# Reading an antibody interface with a DUF3303 protein

The target was a DUF3303 domain-containing protein from Flavobacteriales. Its binding site combined helices, strands and a short loop, and the binder was an antibody Fv with a heavy and a light chain. All structures and binding outcomes here were predicted by computation, and none was measured.

Target sequence: MNRRIKLLWDFRGPAAKETAKHHAIHLKDFVKKEALALDIVGSNDLSEFHSVAFMVVEESMMIQIRDALLPHRGEVYVE

Starting design: VH: QVQLQQSGPELVRPGASVKMSCKASGYTFTDHYMHWVKQRPGQALEWIGMINPKYGLPTLNQKFRGKATLNVDKSSNTAYMQLSSLTSEDSAVYYCARLLGDSYYWGQGTTLTVSS VL: DIQMTQSPASLSASVGETVTITCRASENIGNDLTWYQQKQGKSPQLLVYNANNLAEGVPSRFSGSGSGTQFSLKINSLQPEDFGGYFCQHGFLPPYTFGGGTKLEVK

Here is the predicted structure of the unmutated complex.
Amino acid sequence: MNRRIKLLWDFRGPAAKETAKHHAIHLKDFVKKEALALDIVGSNDLSEFHSVAFMVVEESMMIQIRDALLPHRGEVYVE
Amino acid sequence: QVQLQQSGPELVRPGASVKMSCKASGYTFTDHYMHWVKQRPGQALEWIGMINPKYGLPTLNQKFRGKATLNVDKSSNTAYMQLSSLTSEDSAVYYCARLLGDSYYWGQGTTLTVSS
Amino acid sequence: DIQMTQSPASLSASVGETVTITCRASENIGNDLTWYQQKQGKSPQLLVYNANNLAEGVPSRFSGSGSGTQFSLKINSLQPEDFGGYFCQHGFLPPYTFGGGTKLEVK
């Protein structure tokens, strides 16, 4: 059973929320364009000046997607 | 052909700061992370961090928070690393590198000597 | 943080011998394991990526194997140019830590 990896892009500052939302749209487009099996993409506000965009990928695709989209960090995705 | 050309050797005093550079050529600068790696004489390599050149977004090893600052200048295809509050423990060779995946390139290294 | 335990730290061998160097990851890194060779005074050079893929120009006497947490680099029939340093690095999740290294010296 393959692990799932949550890739994250951190955005900070007064435009963080808007930038994270825009990035999440680009991530959704990438999922469609590449016909990825998982469509778990979005953005979250962690604080007033810190938001993230995220994309969950299967571990077998992690290197390819990381190298194409250059996330800031990642974590093993559960649930 | 991919080339990473690093700035020349540095001799600095304890407590000072230094900024070193890594000029990239032969590939699209914004398509790949730029990594930075430390190696003290006779010791293992230590991963300092990397920067996403498209957004200027750094990821640092926790050990180097407060020590290293990573930046890029997209117009000159150059990555920079600044080291602050220098001590003798910072004396090392520092590499910039394009790592991980199926294509790997290392700069020639910048030697930093911190001497009182 | 994922720790990479590389062994042995030093190894003496003769030309023509076969040697094996190992790296153990503290967590499952899949196949995200890279091997480098480093000659004294030089930048590291890629040998193996993704655990078992030889880099361009690397002689077939080198081979990598393993997955998950256990990895090996094997060098068949050592040549004089093979003596030097060897390091592993994982590429799973940051920080992308290195093994402690192996010095391969002529006996």
């Amino acid at each position: 059973m393959n692990r799932r990896i949550k890739l994250l892009w951190d955005f900070r500052g007064p435009a963080a929320k808007e930038t994270a939302k825009h990035h999440a749209i680009h991530l959704k487009d990438f999922v469609k364009k590449e016909a990825l099996a998982l469509d778990i993409v979005g953005s979250n506000d962690l604080s007033e000046f810190h938001s993230v965009a995220f994309m969950v990928v299967e571990e077998s695709m992690m290197i390819q997607i990381r190298d194409a989209l250059l996330p800031h960090r990642g974590e093993v995705y559960v649930e | 052909q991919v080339q990473l050309q690093q700035s020349g050797p540095e001799l600095v005093r304890p407590g000072a700061s230094v900024k070193m550079s890594c000029k990239a050529s032969g590939y699209t600068f914004t398509d790949h992370y730029m990594h930075w790696v430390k190696q003290r004489p006779g010791q293992a390599l230590e991963w300092i961090g990397m920067i996403n050149p498209k957004y200027g977004l750094p990821t640092l090893n926790q050990k180097f928070r407060g020590k290293a600052t990573l930046n890029v200048d997209k117009s000159s295809n150059t990555a920079y690393m600044q080291l602050s509050s220098l001590t003798s423990e910072d004396s090392a060779v520092y590499y910039c590198a394009r790592l991980l995946g199926d294509s790997y390139y290392w700069g020639q290294g910048t030697t930093l000597t911190v001497s009182s | 943080d994922i720790q990479m335990t590389q062994s042995p730290a030093s190894l003496s061998a003769s030309v023509g011998e076969t040697v094996t160097i190992t790296c153990r990851a503290s967590e499952n890194i899949g196949n995200d394991l890279t091997w480098y060779q480093q000659k004294q005074g030089k930048s590291p050079q890629l040998l193996v990526y993704n655990a078992n893929n030889l880099a361009e120009g690397v002689p077939s006497r080198f081979s990598g194997s393993g997955s998950g947490t256990q990895f090996s680099l094997k060098i068949n029939s050592l040549q004089p140019e093979d003596f030097g340093g060897y390091f592993c690095q994982h590429g799973f999740l940051p920080p992308y830590t290195f093994g402690g290294g192996t010095k391969l010296e002529v006996k």

Residues are numbered sequentially along each chain, without an antibody numbering scheme. Each trial mutated the working design, meaning the best so far, and was compared with it.

## The light-chain loops and their neighbors

Trial 1 made light G30N in CDR-L1, where the glycine had only grazed target Arg3 and Glu59. Predicted affinity decreased, and the mutation was dropped. Asparagine grazed the same residues, while light Phe92 lost contact with target Val76. Adding a side chain may have disturbed the neighboring loop.

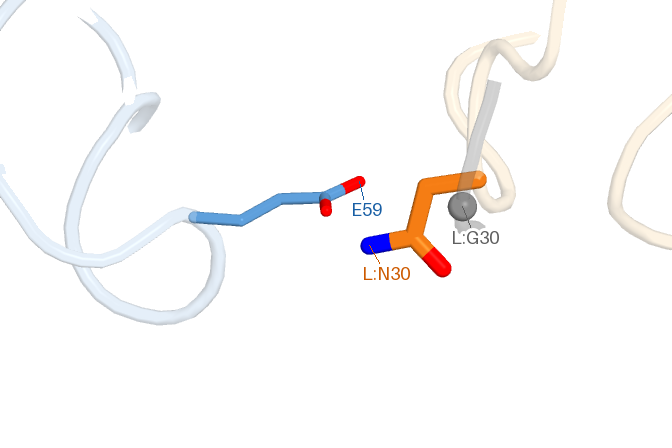
Light G30N beside target Glu59, with the old side chain in gray, the new one in orange and target residues in blue. The close-ups each come from a single predicted structure, whose polar contacts are dashed; the text counts only contacts that most of the models share.

Trial 2 made light F92Y in CDR-L3. The phenylalanine had nestled among target Arg3, Ile5, Glu59, Met62 and Val76. The result was a large predicted loss, with no reliable placement of the antibody. Tyrosine adds only a hydroxyl, so this partly hydrophobic pocket probably tolerated little extra length or polarity.

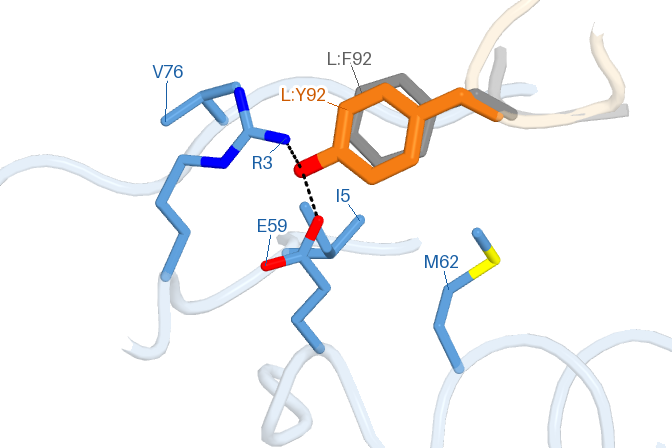
Light F92Y with target Arg3, Ile5, Glu59, Met62 and Val76.

Trial 3, light L93D, replaced a leucine lying against target Gly74 and Glu75. It was predicted to be strongly deleterious, and the binding arrangement became uncertain. Aspartate plausibly gave up nonpolar contact while bringing a negative charge near Glu75.

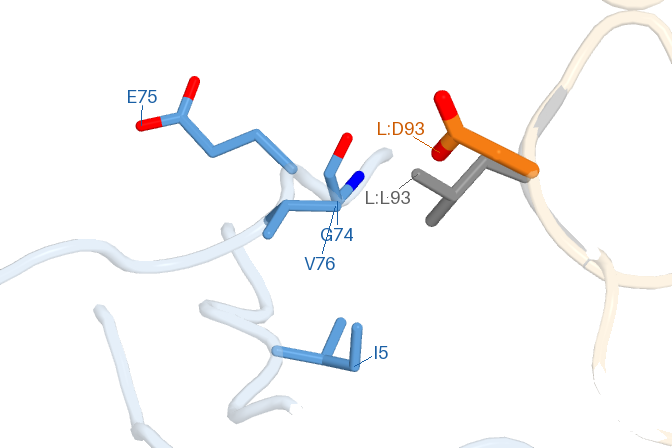
Light L93D, overlaid on the earlier design's pose, with target Ile5, Gly74, Glu75 and Val76.

Trial 4 combined light G30S/L93Y, changing the glycine near target Arg3 and Glu59 and the leucine on Gly74 and Glu75. Predicted affinity fell sharply, and no dependable complex emerged. Tyrosine may have been too bulky against the strand, though serine could also have contributed.

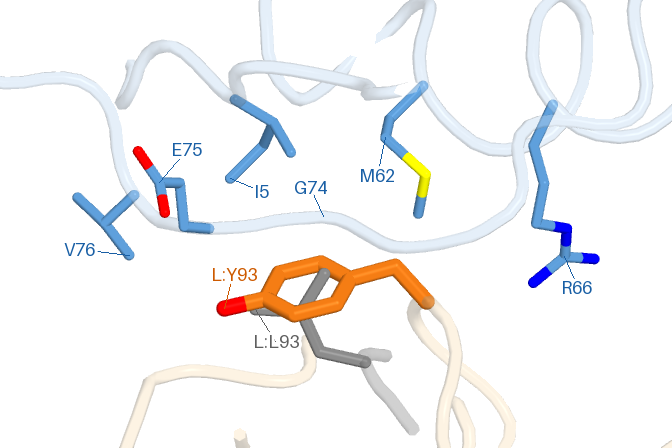
Light L93Y with target Ile5, Met62, Arg66, Gly74, Glu75 and Val76.

Trial 5 made heavy K54L/light G30D. The CDR-H2 lysine had no consistent target contact, and the glycine lay at the fringe of target Arg3 and Glu59. The pair was predicted to be very harmful, leaving the pose unresolved. Repulsion between aspartate and Glu59 was possible, but neither mutation was tested alone.

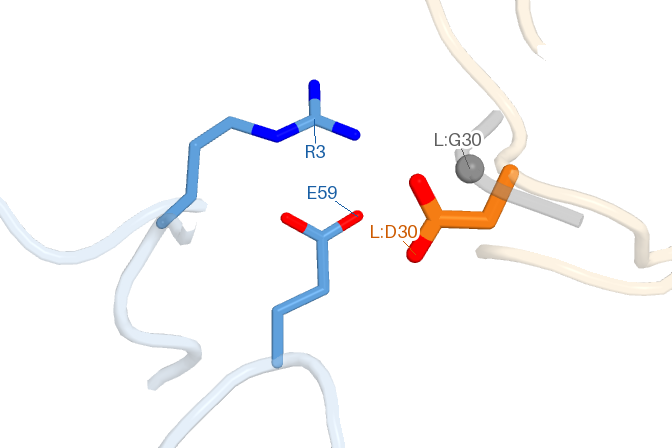
Light G30D with target Arg3 and Glu59.

Trial 6, light F92P, removed the aromatic ring from the pocket around target Ile5, Met62 and Val76. A large predicted loss followed, without a trustworthy pose. Proline probably could not fill the space, and its constrained backbone may have reshaped the loop.

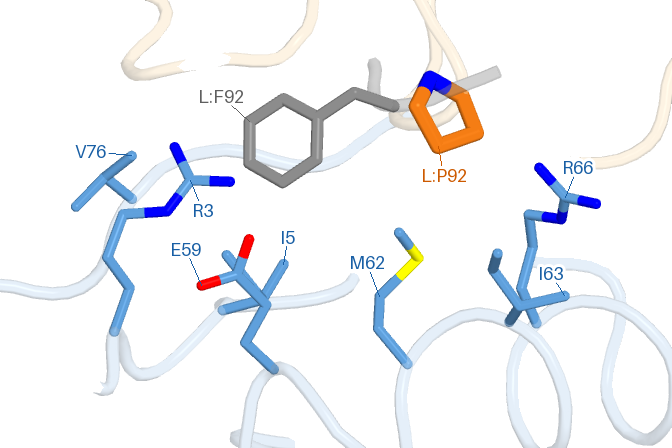
Light F92P with target Arg3, Ile5, Glu59, Met62, Ile63, Arg66 and Val76.

Trial 7 made heavy Y33Q/light F92Y, altering the same pocket residue together with a CDR-H1 tyrosine. That tyrosine had rested on target Arg66, Leu70 and Pro71 and hydrogen-bonded to the Pro71 backbone. Predicted affinity decreased steeply, and the antibody's position was uncertain. F92Y had done as much alone, so little could be learned about glutamine.

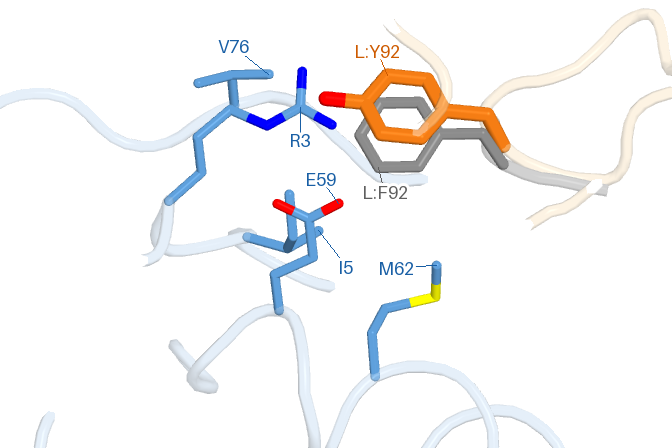
Light F92Y, overlaid on the earlier design's pose, with target Arg3, Ile5, Glu59, Met62 and Val76.

## Around the His72 strand

Trial 8 made heavy T59N in CDR-H2, where threonine had hydrogen-bonded to both the backbone and the side chain of target His72. The mutation was predicted to be beneficial and entered the working design. Asparagine kept only the backbone bond. Heavy Tyr33 lost its packing against target Pro71, and light Asp32 came near the like-charged target Glu59. These contacts did not explain the gain.

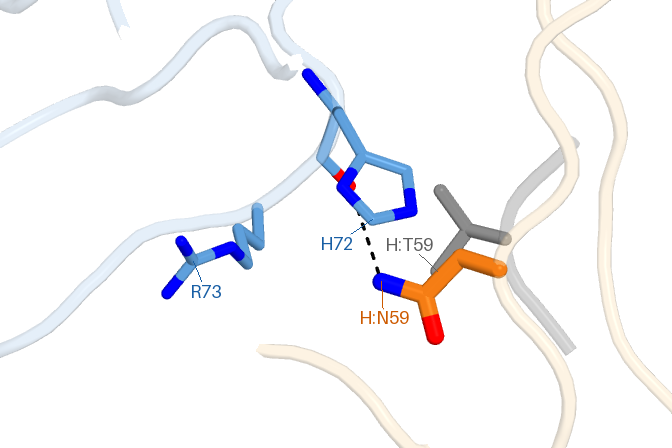
Heavy T59N with target His72 and Arg73.

Trial 9 made heavy Y33D/light F92R. The tyrosine had contacted target Arg66, Leu70 and the Pro71 backbone, while the phenylalanine filled the pocket by Ile5 and Met62. The predicted loss was large, and no binding mode could be trusted. Both mutations put charges where aromatic rings had met nonpolar surface, and either could have been responsible.

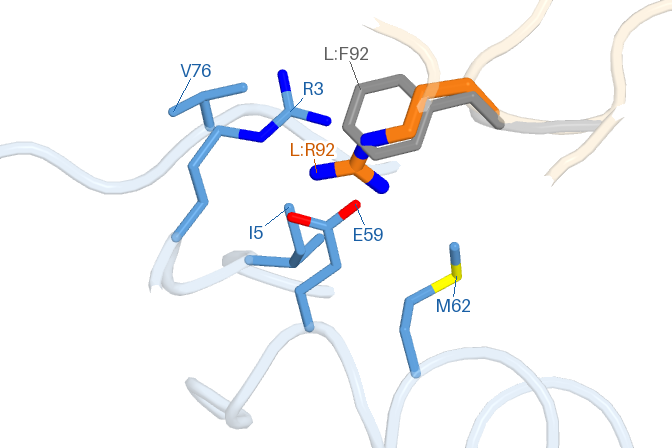
Light F92R, overlaid on the earlier design's pose, with target Arg3, Ile5, Glu59, Met62 and Val76.

Trial 10, heavy N59F, replaced the asparagine bonded to the backbone of target His72. It was predicted to be strongly deleterious. Phenylalanine lay against target His72 and Arg73, heavy Tyr33 regained its packing on Pro71, and the close approach of like charges disappeared. The backbone hydrogen bond was gone, however, and it apparently mattered more than those changes.

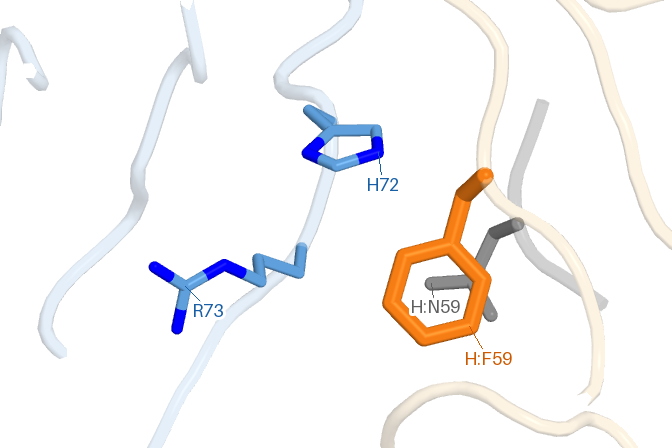
Heavy N59F with target His72 and Arg73.

Trial 11 made heavy P58Q/light N28Y. The proline had no stable target contact at this stage, whereas the asparagine leaned on target Arg3 and hydrogen-bonded to it through its own backbone. Predicted affinity dropped greatly, with no settled pose. A bulky ring may have upset the fit at Arg3, or losing proline may have loosened CDR-H2.

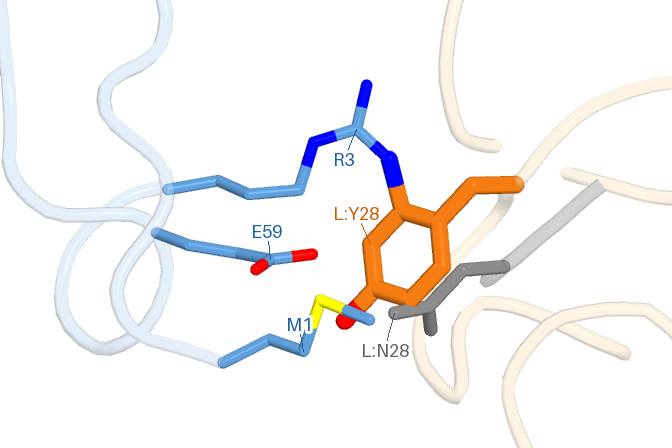
Light N28Y with target Met1, Arg3 and Glu59.

Trial 12, heavy N59M, again exchanged the asparagine bonded to the target His72 backbone. This brought a large predicted loss. Methionine merely brushed His72 and made no hydrogen bond. Together with the threonine and phenylalanine results, this suggested that the position needed a small polar side chain able to bond to that backbone.

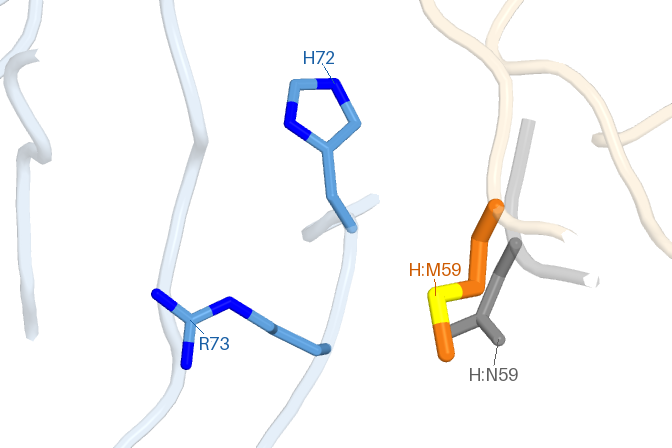
Heavy N59M with target His72 and Arg73.

## The Phe11 patch and the Arg66 helix

Trial 13 made heavy Y55L/light N50V. The tyrosine had only skimmed target Trp9, His23 and Leu70, and the CDR-L2 asparagine had lightly touched Ile63. Predicted affinity increased, and both mutations were carried forward. Leucine settled against target Phe11 and valine against Ile63, while light Asp32 no longer sat close to target Glu59. Better matching of nonpolar surfaces probably helped, although the credit could not be divided.

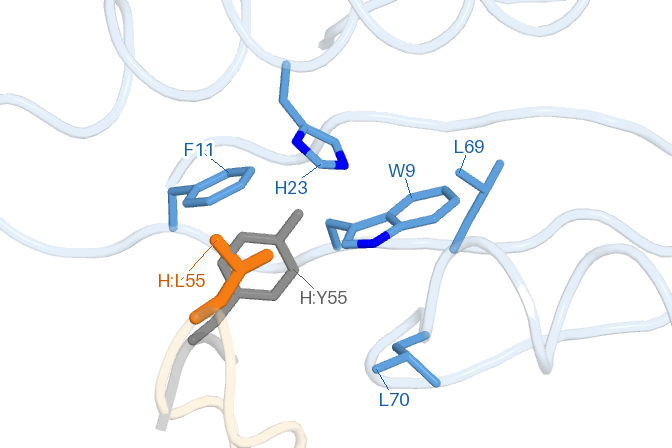
Heavy Y55L with target Trp9, Phe11, His23, Leu69 and Leu70.

Trial 14 made heavy Y33H/light G91L. The tyrosine lay across target Arg66, Leu70 and Pro71, and the glycine's backbone hydrogen-bonded to Arg66. The pair was predicted to be harmful. Leucine preserved the bond to Arg66, and histidine kept the tyrosine's bond to the Pro71 backbone but packed only against Leu70. The smaller ring may have covered too little surface, though leucine's effect was not isolated.

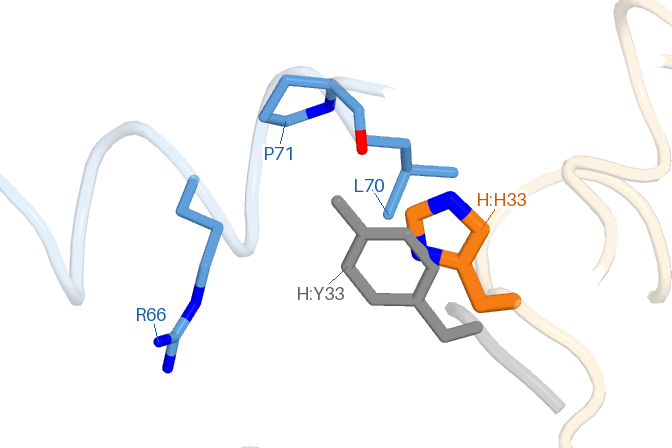
Heavy Y33H with target Arg66, Leu70 and Pro71.

Trial 15 made heavy P58V/L100Y. In the working design, the proline's backbone hydrogen-bonded to target His72, and the CDR-H3 leucine grazed Arg66. The outcome was a predicted gain, and both were retained. The new side chains made only glancing contacts, valine with His72 and tyrosine with Arg66 and Asp67. Nearby, however, heavy Met50 gained packing against target His72, heavy Leu57 reached Trp9, and the heavy Gly101 backbone bonded to Asp67. The benefit was probably indirect, arising from how the loops sat.

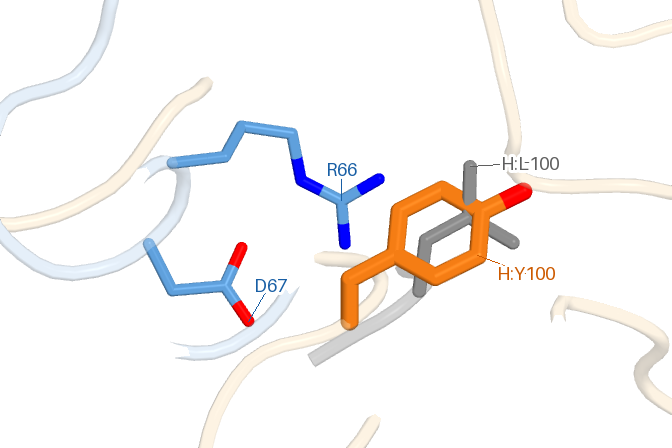
Heavy L100Y with target Arg66 and Asp67.

Trial 16 made heavy L55F/light Y96L. The leucine had rested on target Phe11, and the CDR-L3 tyrosine had marginal contact with Arg66. Predicted affinity decreased sharply. The pose shifted, leaving phenylalanine just brushing target His23 and the new leucine without a steady partner. Heavy Tyr33, Met50 and Leu57 lost their packing against target Arg66, His72 and Trp9, respectively. An aromatic ring may have fitted poorly at heavy position 55, or light Tyr96 may have supported the loops.

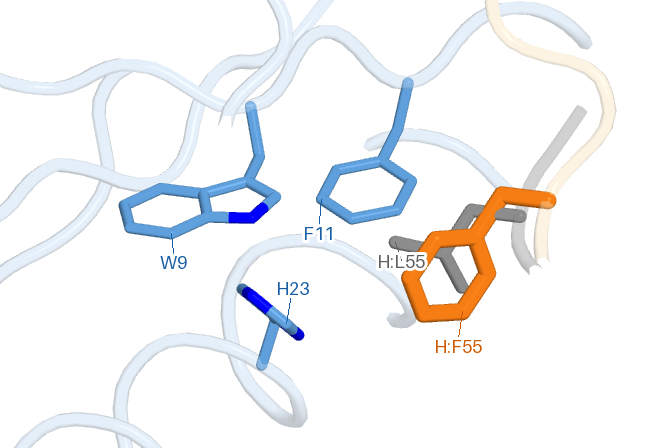
Heavy L55F with target Trp9, Phe11 and His23.

## What the target wanted from a binder

The best design came from trial 15 and carried heavy Y55L/P58V/T59N/L100Y and light N50V. Its predicted binding was far better than that of the start, and its interface was modelled with confidence.

Final design: VH: QVQLQQSGPELVRPGASVKMSCKASGYTFTDHYMHWVKQRPGQALEWIGMINPKLGLVNLNQKFRGKATLNVDKSSNTAYMQLSSLTSEDSAVYYCARLYGDSYYWGQGTTLTVSS VL: DIQMTQSPASLSASVGETVTITCRASENIGNDLTWYQQKQGKSPQLLVYVANNLAEGVPSRFSGSGSGTQFSLKINSLQPEDFGGYFCQHGFLPPYTFGGGTKLEVK

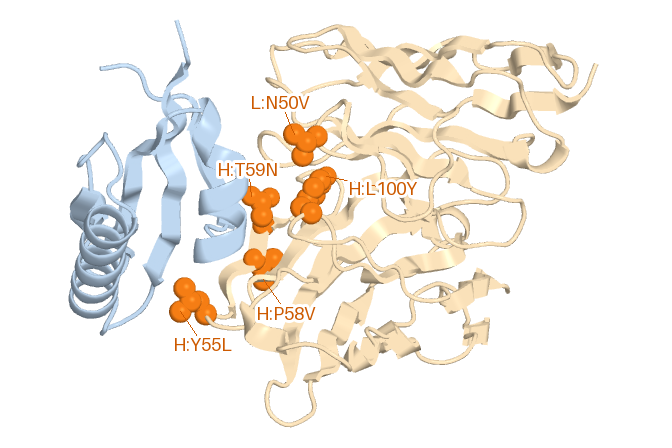
The whole final complex, with the target in pale blue, the binder in pale orange and side chains that differ from the start as orange spheres.

On the light chain, the predictions favored Phe92 in the pocket formed by target Arg3, Ile5, Met62 and Val76, and nonpolar Leu93 against Gly74 and Glu75. They also favored keeping glycine at position 30. Light Asn28 and Gly91 supplied hydrogen bonds to target Arg3 and Arg66, and light Asp32 lay against Ile63.

On the heavy chain, they favored small, polar Asn59 at the target His72 backbone and aromatic Tyr33 across Arg66, Leu70 and Pro71, with heavy Asn52 bonded to the Leu70 backbone. Aliphatic heavy Leu55, Leu57 and Met50 covered target Phe11, Trp9 and His72. The support for heavy Leu55 with light Val50, and for heavy Val58 with Tyr100, applied only to the pairs.

The clearest things to avoid, according to the predictions, were tyrosine or proline at light 92, aspartate at light 93, asparagine at light 30, and large nonpolar side chains at heavy 59.